# A nanobody at the amino terminus of HflX

A methionine at the very start of the target chain gave this site its character, offering a nanobody both a backbone to hydrogen-bond with and a hydrophobic side chain to lean against. The target was a sequence from HflX, the 50S ribosomal subunit-associated GTPase of Micromonospora, and may represent only one domain. All structures and binding effects described here were estimated by modeling, and none was tested in an experiment.

Target sequence: MLAGVDVALVGLFSAKDKEFGRKLDLLAASVEARGGHVVSRHVQRRGVSSGGVDKMATPFSRRTLLSPGKAREVADACRACGVGVAIFANPLTDHQRAVLNDMFGCLVISGEDLR

Starting nanobody: QVQLQESGGGLVQPGGSLRLSCAASGFTFSDAPMRWYRQAPGEEREFVAFINSSGSVTNYADSVKGRFTISRDNGKNTLYLQMNSLKPEDTAVYFCVAFNVKILASWGQGTQVTVSS

Co-folded model of the target and the binder:
Amino acid sequence: MLAGVDVALVGLFSAKDKEFGRKLDLLAASVEARGGHVVSRHVQRRGVSSGGVDKMATPFSRRTLLSPGKAREVADACRACGVGVAIFANPLTDHQRAVLNDMFGCLVISGEDLR
Amino acid sequence: QVQLQESGGGLVQPGGSLRLSCAASGFTFSDAPMRWYRQAPGEEREFVAFINSSGSVTNYADSVKGRFTISRDNGKNTLYLQMNSLKPEDTAVYFCVAFNVKILASWGQGTQVTVSS
Repeated sequence: MLAGVDVALVGLFSAKDKEFGRKLDLLAASVEARGGHVVSRHVQRRGVSSGGVDKMATPFSRRTLLSPGKAREVADACRACGVGVAIFANPLTDHQRAVLNDMFGCLVISGEDLR
Repeated sequence: QVQLQESGGGLVQPGGSLRLSCAASGFTFSDAPMRWYRQAPGEEREFVAFINSSGSVTNYADSVKGRFTISRDNGKNTLYLQMNSLKPEDTAVYFCVAFNVKILASWGQGTQVTVSS
């Protein structure tokens, strides 16, 4: 139940992922089905231009998934808008959840947690 | 079943203080980040304060920074909001909210705070 809760959606997607919008739409529908209101969407794209496959497969940060600058940007937006729950389209480790929870000042979960 | 019960509201003069409490049951309180929200008549709900599950990280709306302090006692399953230097603009119903992965968000019934001369 998310009744009365403002929600931010967050995702890290390959620059070649043409379906990231659909993935976010599915998350938004899940939020609204639970009475929540999606108030922002935050997307970071990973480049594919050089550095090989290993660089493309690696998140920007093991602590937050996102680049430090992007993570701070999302955290500021969540605090300013009073976001109660931030939902990542990506799976998160327990460590990432804990770090992001403290950084964003709200509950941080993944789309898998809505199932 | 999650239950949240706020108390400690009332009528107070500008410059005064109140301490709100939120008694929690029906979930593992020590695992849950908590928030205070408030709602004045005819306005949308407004974020007031956040505290993480251990109590080590707090955050406040700009309008209350330096005047309000959120705290928790995980041994008593209770969330607190100490409100000092109260202003007429702080008049609202104050709600506590518990967040967890299973239920997502659970709201209390609210307690009225009125700041008037």

Residues were numbered sequentially along each chain, without an antibody numbering scheme. Each mutant carried one replacement in the nanobody and was compared with the incumbent, the best design up to that point.

## The starting interface, from CDR2 to the target's first residues

In the starting model, nanobody CDR3 lay along the beginning of the target chain, with the backbones of Ile103 and Ala105 hydrogen-bonded to that of target Met1. Framework Trp107 bonded to the backbone of target Ala3, while CDR1 and CDR2 met neighboring loops and a helix.

The first replacement, p.Asn52Tyr in CDR2, was computed to be unfavorable. Asparagine had made a hydrogen bond to Asp102, on a target helix, whereas the tyrosine mutant could not be placed on the target with confidence. A large, rigid ring may have been a poor substitute for the short amide, although no dependable structure showed why.

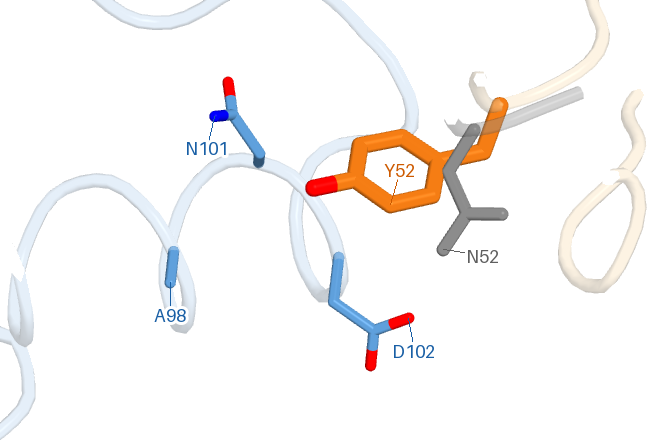
The p.Asn52Tyr replacement near target Asn101 and Asp102, with the old side chain in gray, the new one in orange and target residues in blue. In every panel, a dashed line is a polar contact in that particular model; some don't hold up in repeat predictions, and the text doesn't count them.

With p.Leu104Phe in CDR3, predicted affinity decreased. The leucine had rested against target Met1, Leu2 and Leu114, a hydrophobic cluster joining the start of the chain to its end. Phenylalanine kept the nonpolar character but yielded no reliable complex, hinting that shape mattered as well.

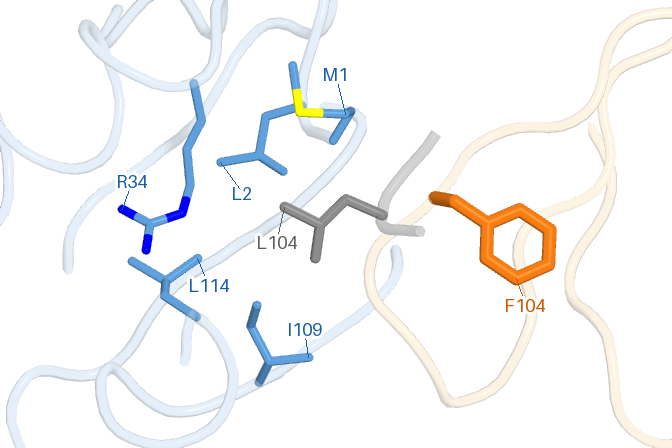
The p.Leu104Phe replacement beside target Met1, Leu2 and Leu114.

The p.Leu104Met mutant underperformed in silico. Methionine is close to leucine in size, but unbranched and more flexible, and the binding mode became uncertain. It may have filled the space among target Met1, Leu2 and Leu114 less snugly.

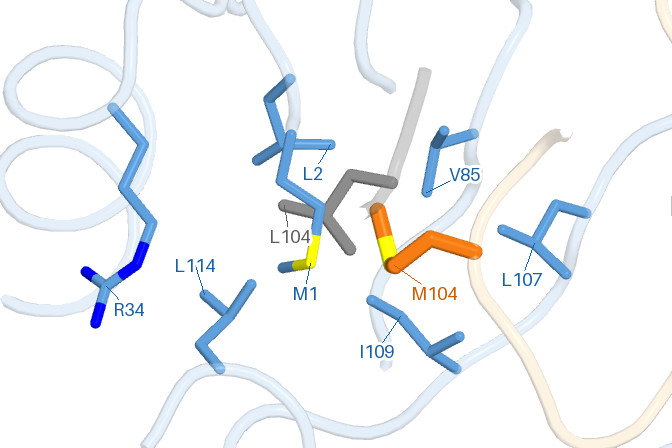
The p.Leu104Met replacement with target Met1, Leu2, Ile109 and Leu114.

In CDR1, p.Arg35Ile made the nanobody less likely to bind, by the model. Arginine had hydrogen-bonded to the backbone of target Gly82, Val83 and Gly105. Loops often expose carbonyl oxygens, which suit the donors of a guanidinium group. Isoleucine has no side-chain donor, which plausibly explained why no convincing arrangement emerged.

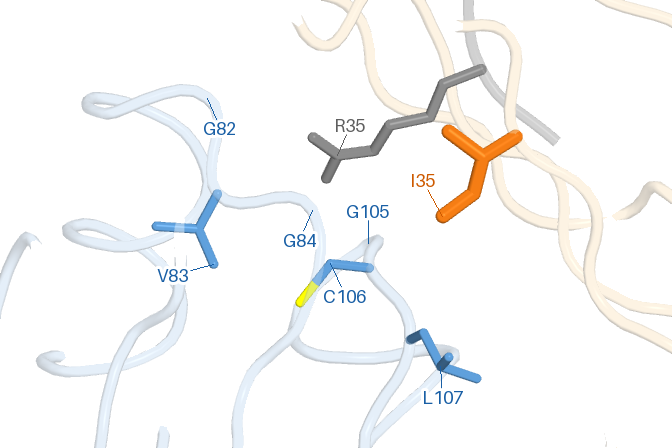
The p.Arg35Ile replacement facing target Gly82, Val83 and Gly105.

The predicted effect of p.Leu104Val was negative. Valine is shorter than leucine and branches closer to the backbone, so it may have fallen short of target Met1, Leu2 and Leu114. Its own contacts could not be established, and the starting design remained the incumbent.

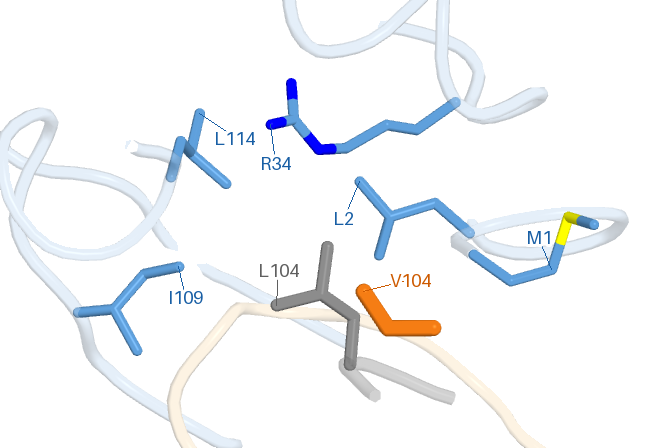
The p.Leu104Val mutant laid onto the earlier design's pose, near target Met1, Leu2 and Leu114.

## The helix bearing Asn101 and Asp102, and the nearby hydrophobic cluster

The CDR1 mutant p.Pro33His outperformed the starting design in silico by a wide margin. Proline had made no consistent contact with the target. Histidine hydrogen-bonded to target Asn101 and packed against both that residue and Leu107, on a nearby strand. Nanobody Asn59 lost its packing on target Arg79, but engaging unused surface apparently outweighed this. The His33 design became the incumbent.

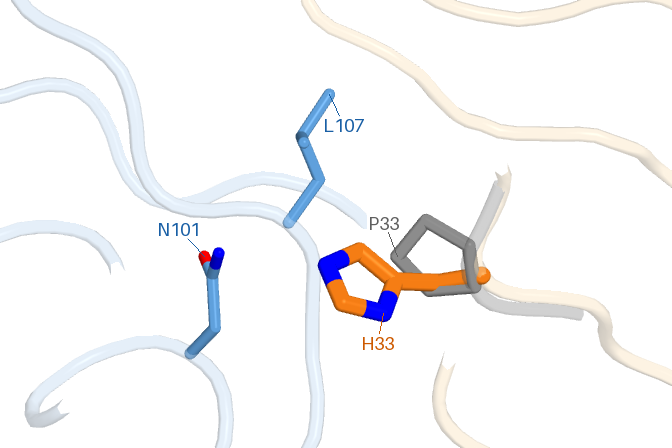
The p.Pro33His replacement next to target Asn101 and Leu107.

For p.Asn52Arg, predicted affinity was essentially unchanged. In place of the asparagine's hydrogen bond to target Asp102, arginine bonded to the backbone of Asn101 and Asp102 and lay against Asp102. Elsewhere, nanobody Leu104 regained a contact with target Leu114 that the incumbent lacked, while His33 stopped packing on target Asn101 and Val57 on target Asp102. Gains and losses seemed to cancel, and Asn52 was retained.

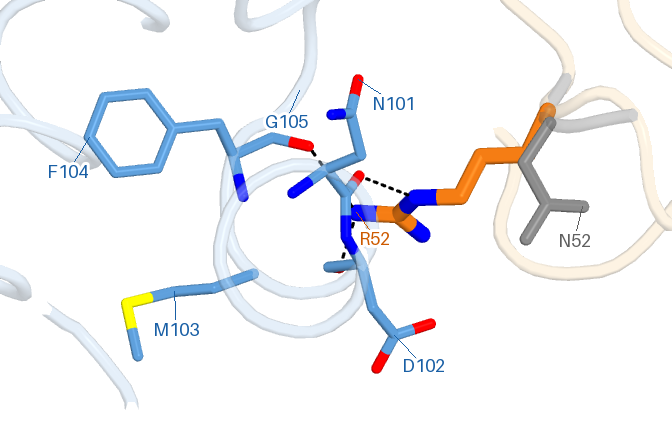
The p.Asn52Arg replacement alongside target Asn101, Asp102 and Gly105.

Tested on the His33 background, p.Leu104Phe was computed to be strongly unfavorable. Here leucine touched target Met1 and Leu2, and the ring kept those partners while extending to Ile109, Asp113 and Leu114. The contacts alone did not explain the outcome. Crowding, or covering the charged aspartate with a nonpolar ring, might have contributed, but touching more of the target clearly did not guarantee a better prediction.

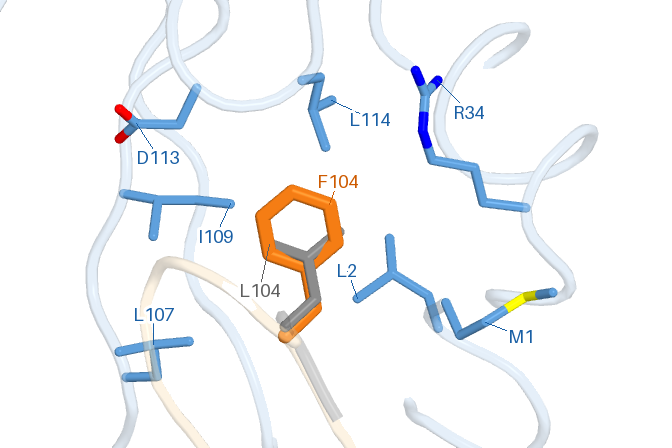
The p.Leu104Phe replacement among target Met1, Leu2, Ile109, Asp113 and Leu114.

The predicted effect of p.Asn59Gln in CDR2 was neutral. Asparagine had only grazed target Arg79 and Gly105. Glutamine, longer by a methylene group, packed on Arg79 and hydrogen-bonded to the backbone of target Asp102, and nanobody Leu104 again met target Leu114. Such polar contacts may barely repay the cost of displacing water and ordering a flexible side chain. The incumbent stood.

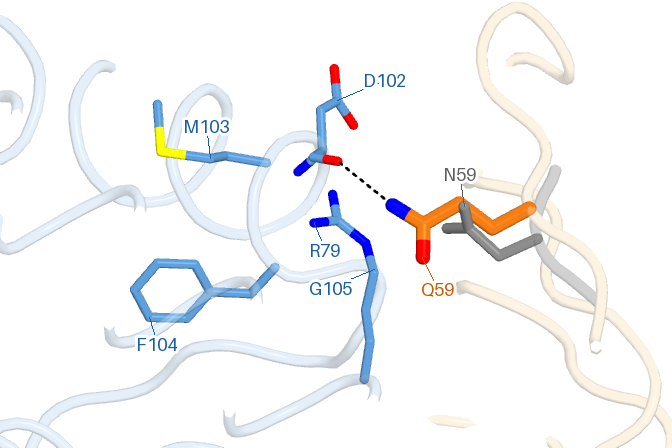
The p.Asn59Gln replacement between target Arg79 and Asp102.

With p.Leu104Glu, the nanobody was far less likely to bind, by the model. A carboxylate took the place of the leucine that had lain against target Met1 and Leu2, and no trustworthy complex was obtained. Removing a charge from water is costly, and those nonpolar side chains would probably have offered little in return.

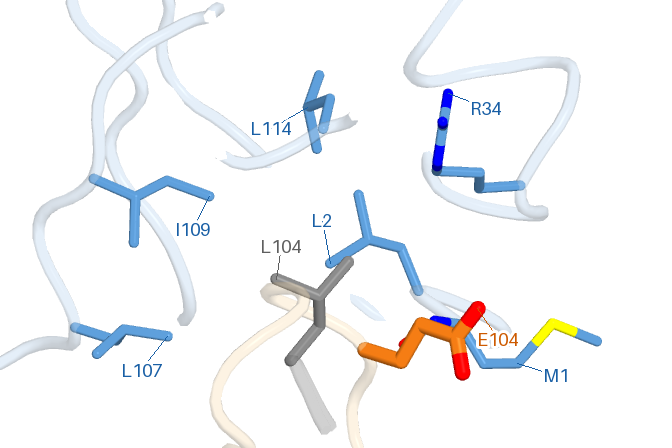
The p.Leu104Glu mutant superimposed on the earlier design's pose, near target Met1, Leu2 and Arg34.

Predicted affinity increased with p.His33Leu. Leucine preserved the packing on target Asn101 and Leu107 while giving up histidine's hydrogen bond, and nanobody Leu104 recovered its contact with target Leu114. The hydrogen bond therefore appeared dispensable. A likely reading was that this spot mainly rewarded filling space, with an aliphatic side chain a good match for target Leu107. The Leu33 design took over as the incumbent.

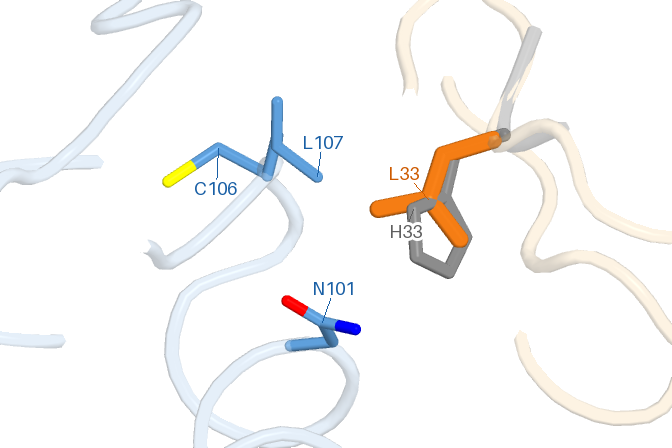
The p.His33Leu replacement with target Asn101, Cys106 and Leu107.

The CDR2 mutant p.Phe50Leu underperformed in silico. Phenylalanine had covered target Gly105 and Cys106, whereas leucine only brushed Gly105. Nanobody Leu33 gained target Cys106 but lost Asn101, and both the Asn52 hydrogen bond and the Val57 packing to target Asp102 disappeared. A flat ring can lie well over glycine's exposed backbone, and this one may also have held its neighbors in position.

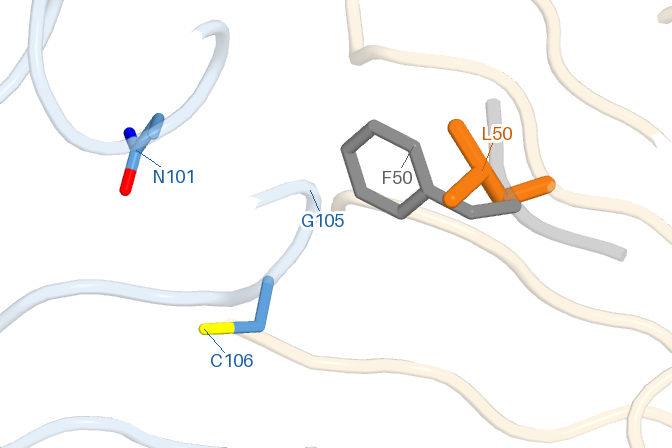
The p.Phe50Leu replacement opposite target Asn101, Gly105 and Cys106.

## CDR3 along the target's strands and termini

For p.Phe99Trp, predicted affinity decreased sharply. Nanobody Phe99 had nestled among target Val5, Gly84, Val85 and Leu107, a nonpolar patch formed by loops and strands. The tryptophan mutant had no well-defined binding mode. Its larger indole may have exceeded the space that a phenyl ring already filled.

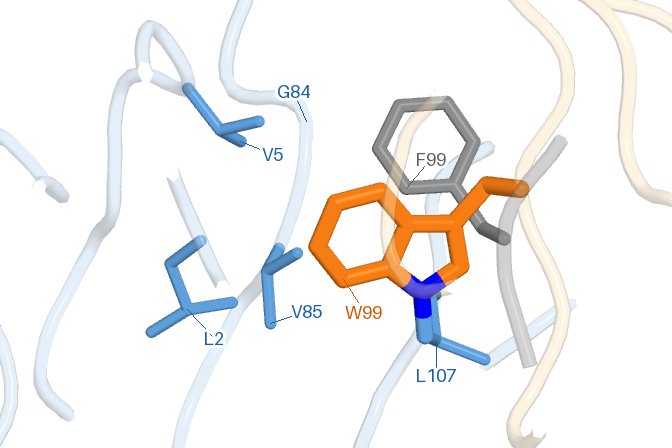
The p.Phe99Trp replacement amid target Val5, Gly84, Val85 and Leu107.

The p.Leu104Gly replacement had a large negative predicted effect. It removed the side chain that had packed on target Met1, Leu2 and Leu114, and the model could not settle on a complex. Glycine may also have loosened CDR3 between the residues whose backbones bonded to target Met1.

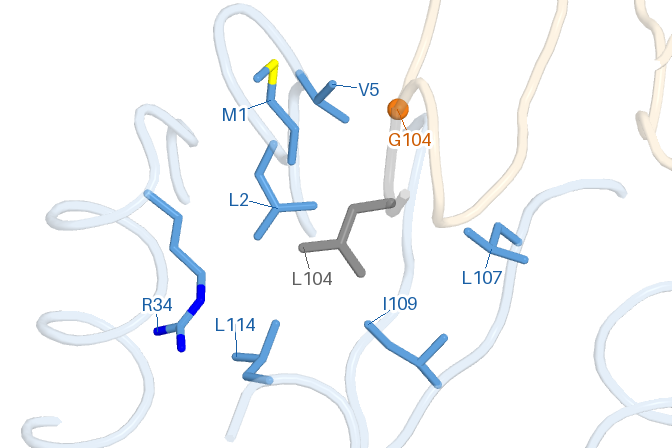
The p.Leu104Gly replacement near target Met1, Leu2 and Leu114.

One position earlier, p.Ile103Leu performed on a par with the incumbent in silico. Both residues made the same backbone-to-backbone hydrogen bond with target Met1. Because that bond did not involve the side chain, exchanging one isomer for the other presumably mattered little. Ile103 stayed.

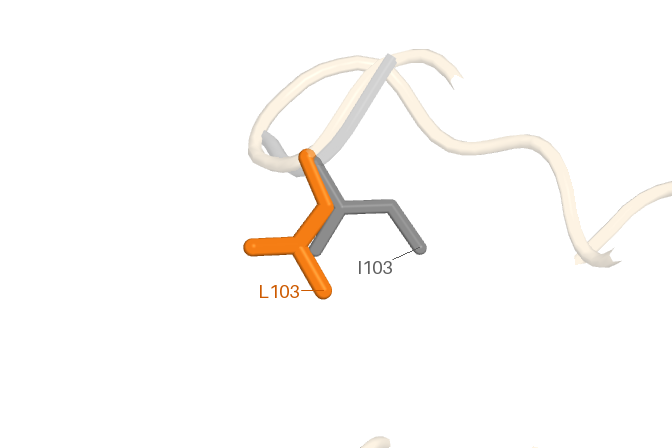
The p.Ile103Leu replacement, with no target residue close enough to be drawn.

The p.Val101Ile mutant was about as likely to bind as the incumbent, by the model. Valine packed on target Ile109 and Asp113, and isoleucine kept both while also reaching target Arg97. The extra carbon was accommodated, but touching a flexible, charged residue seemed to add little, and the replacement was not carried forward.

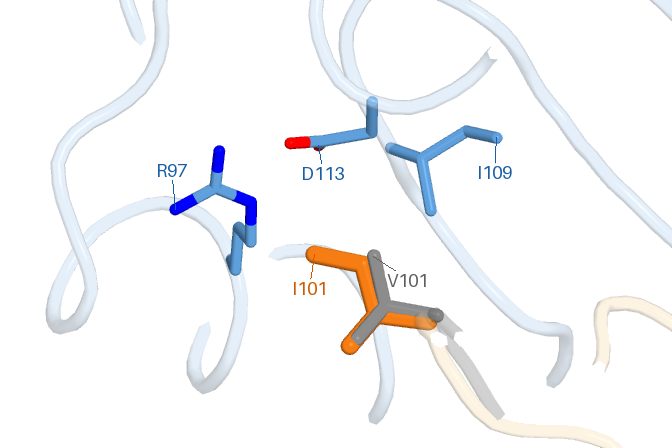
The p.Val101Ile replacement beside target Arg97, Ile109 and Asp113.

## CDR1 and the target surface around Gly105

The p.Leu33Ala replacement was computed to be highly unfavorable. Leucine had packed on target Asn101 and Leu107, while alanine, like the original proline, made no lasting contact. Taken together, the residues tried here suggested that position 33 needed enough reach to meet that surface.

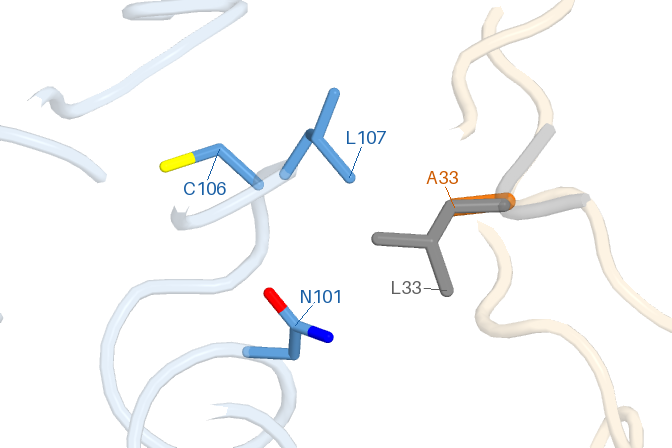
The p.Leu33Ala replacement facing target Asn101, Cys106 and Leu107.

On the Leu33 background, p.Arg35Ile greatly underperformed in silico. In this incumbent, arginine hydrogen-bonded to the backbone of target Val83 and Gly105 and packed against Cys106. Isoleucine again left the placement of the nanobody unresolved, suggesting that packing at position 33 could not make up for losing the long donor side chain.

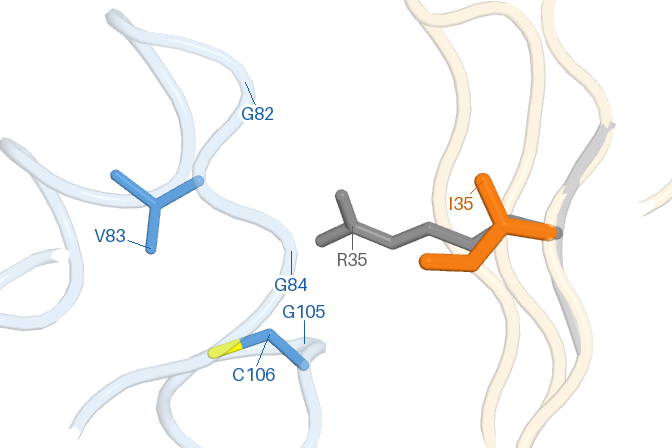
The p.Arg35Ile mutant placed on the earlier design's pose, near target Val83, Gly105 and Cys106.

## The whole interface

The best design overall differed from the start only by p.Pro33Leu, reached by way of histidine. It far outperformed the starting nanobody in silico, and its interface was predicted with confidence.

Final nanobody: QVQLQESGGGLVQPGGSLRLSCAASGFTFSDALMRWYRQAPGEEREFVAFINSSGSVTNYADSVKGRFTISRDNGKNTLYLQMNSLKPEDTAVYFCVAFNVKILASWGQGTQVTVSS

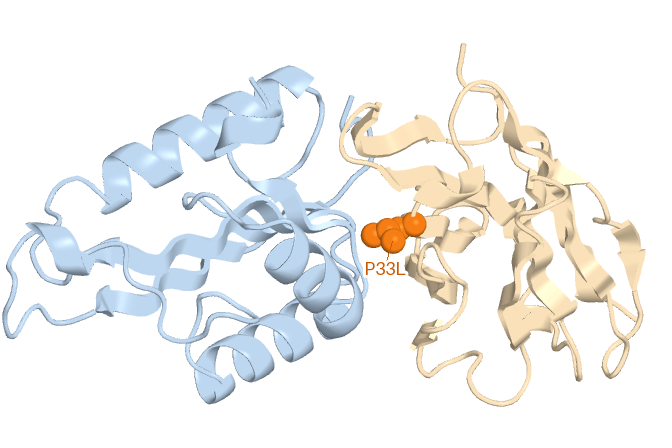
The final complex, with the target in pale blue, the nanobody in pale orange and the side chain that differs from the start as orange spheres.

The predictions favored a binder that combined closely fitted nonpolar side chains with hydrogen bonds to the target's backbone. They preferred leucine at nanobody position 33, against target Asn101 and Leu107, and at position 104, against target Met1, Leu2 and Leu114. They favored phenylalanine at position 50, over target Gly105 and Cys106, and at position 99, in the patch around target Val85. Arg35 supplied donors to the target loops, while the CDR3 backbone and nanobody Trp107, which was never varied, held the start of the target chain.

There was some modeled latitude for arginine at position 52, glutamine at 59, isoleucine at 101 and leucine at 103, though none brought a clear gain. The predictions argued against a short side chain at 33, isoleucine at 35, leucine at 50, tyrosine at 52 and tryptophan at 99. At position 104 they disfavored every alternative tried, whether smaller, larger, more flexible or charged.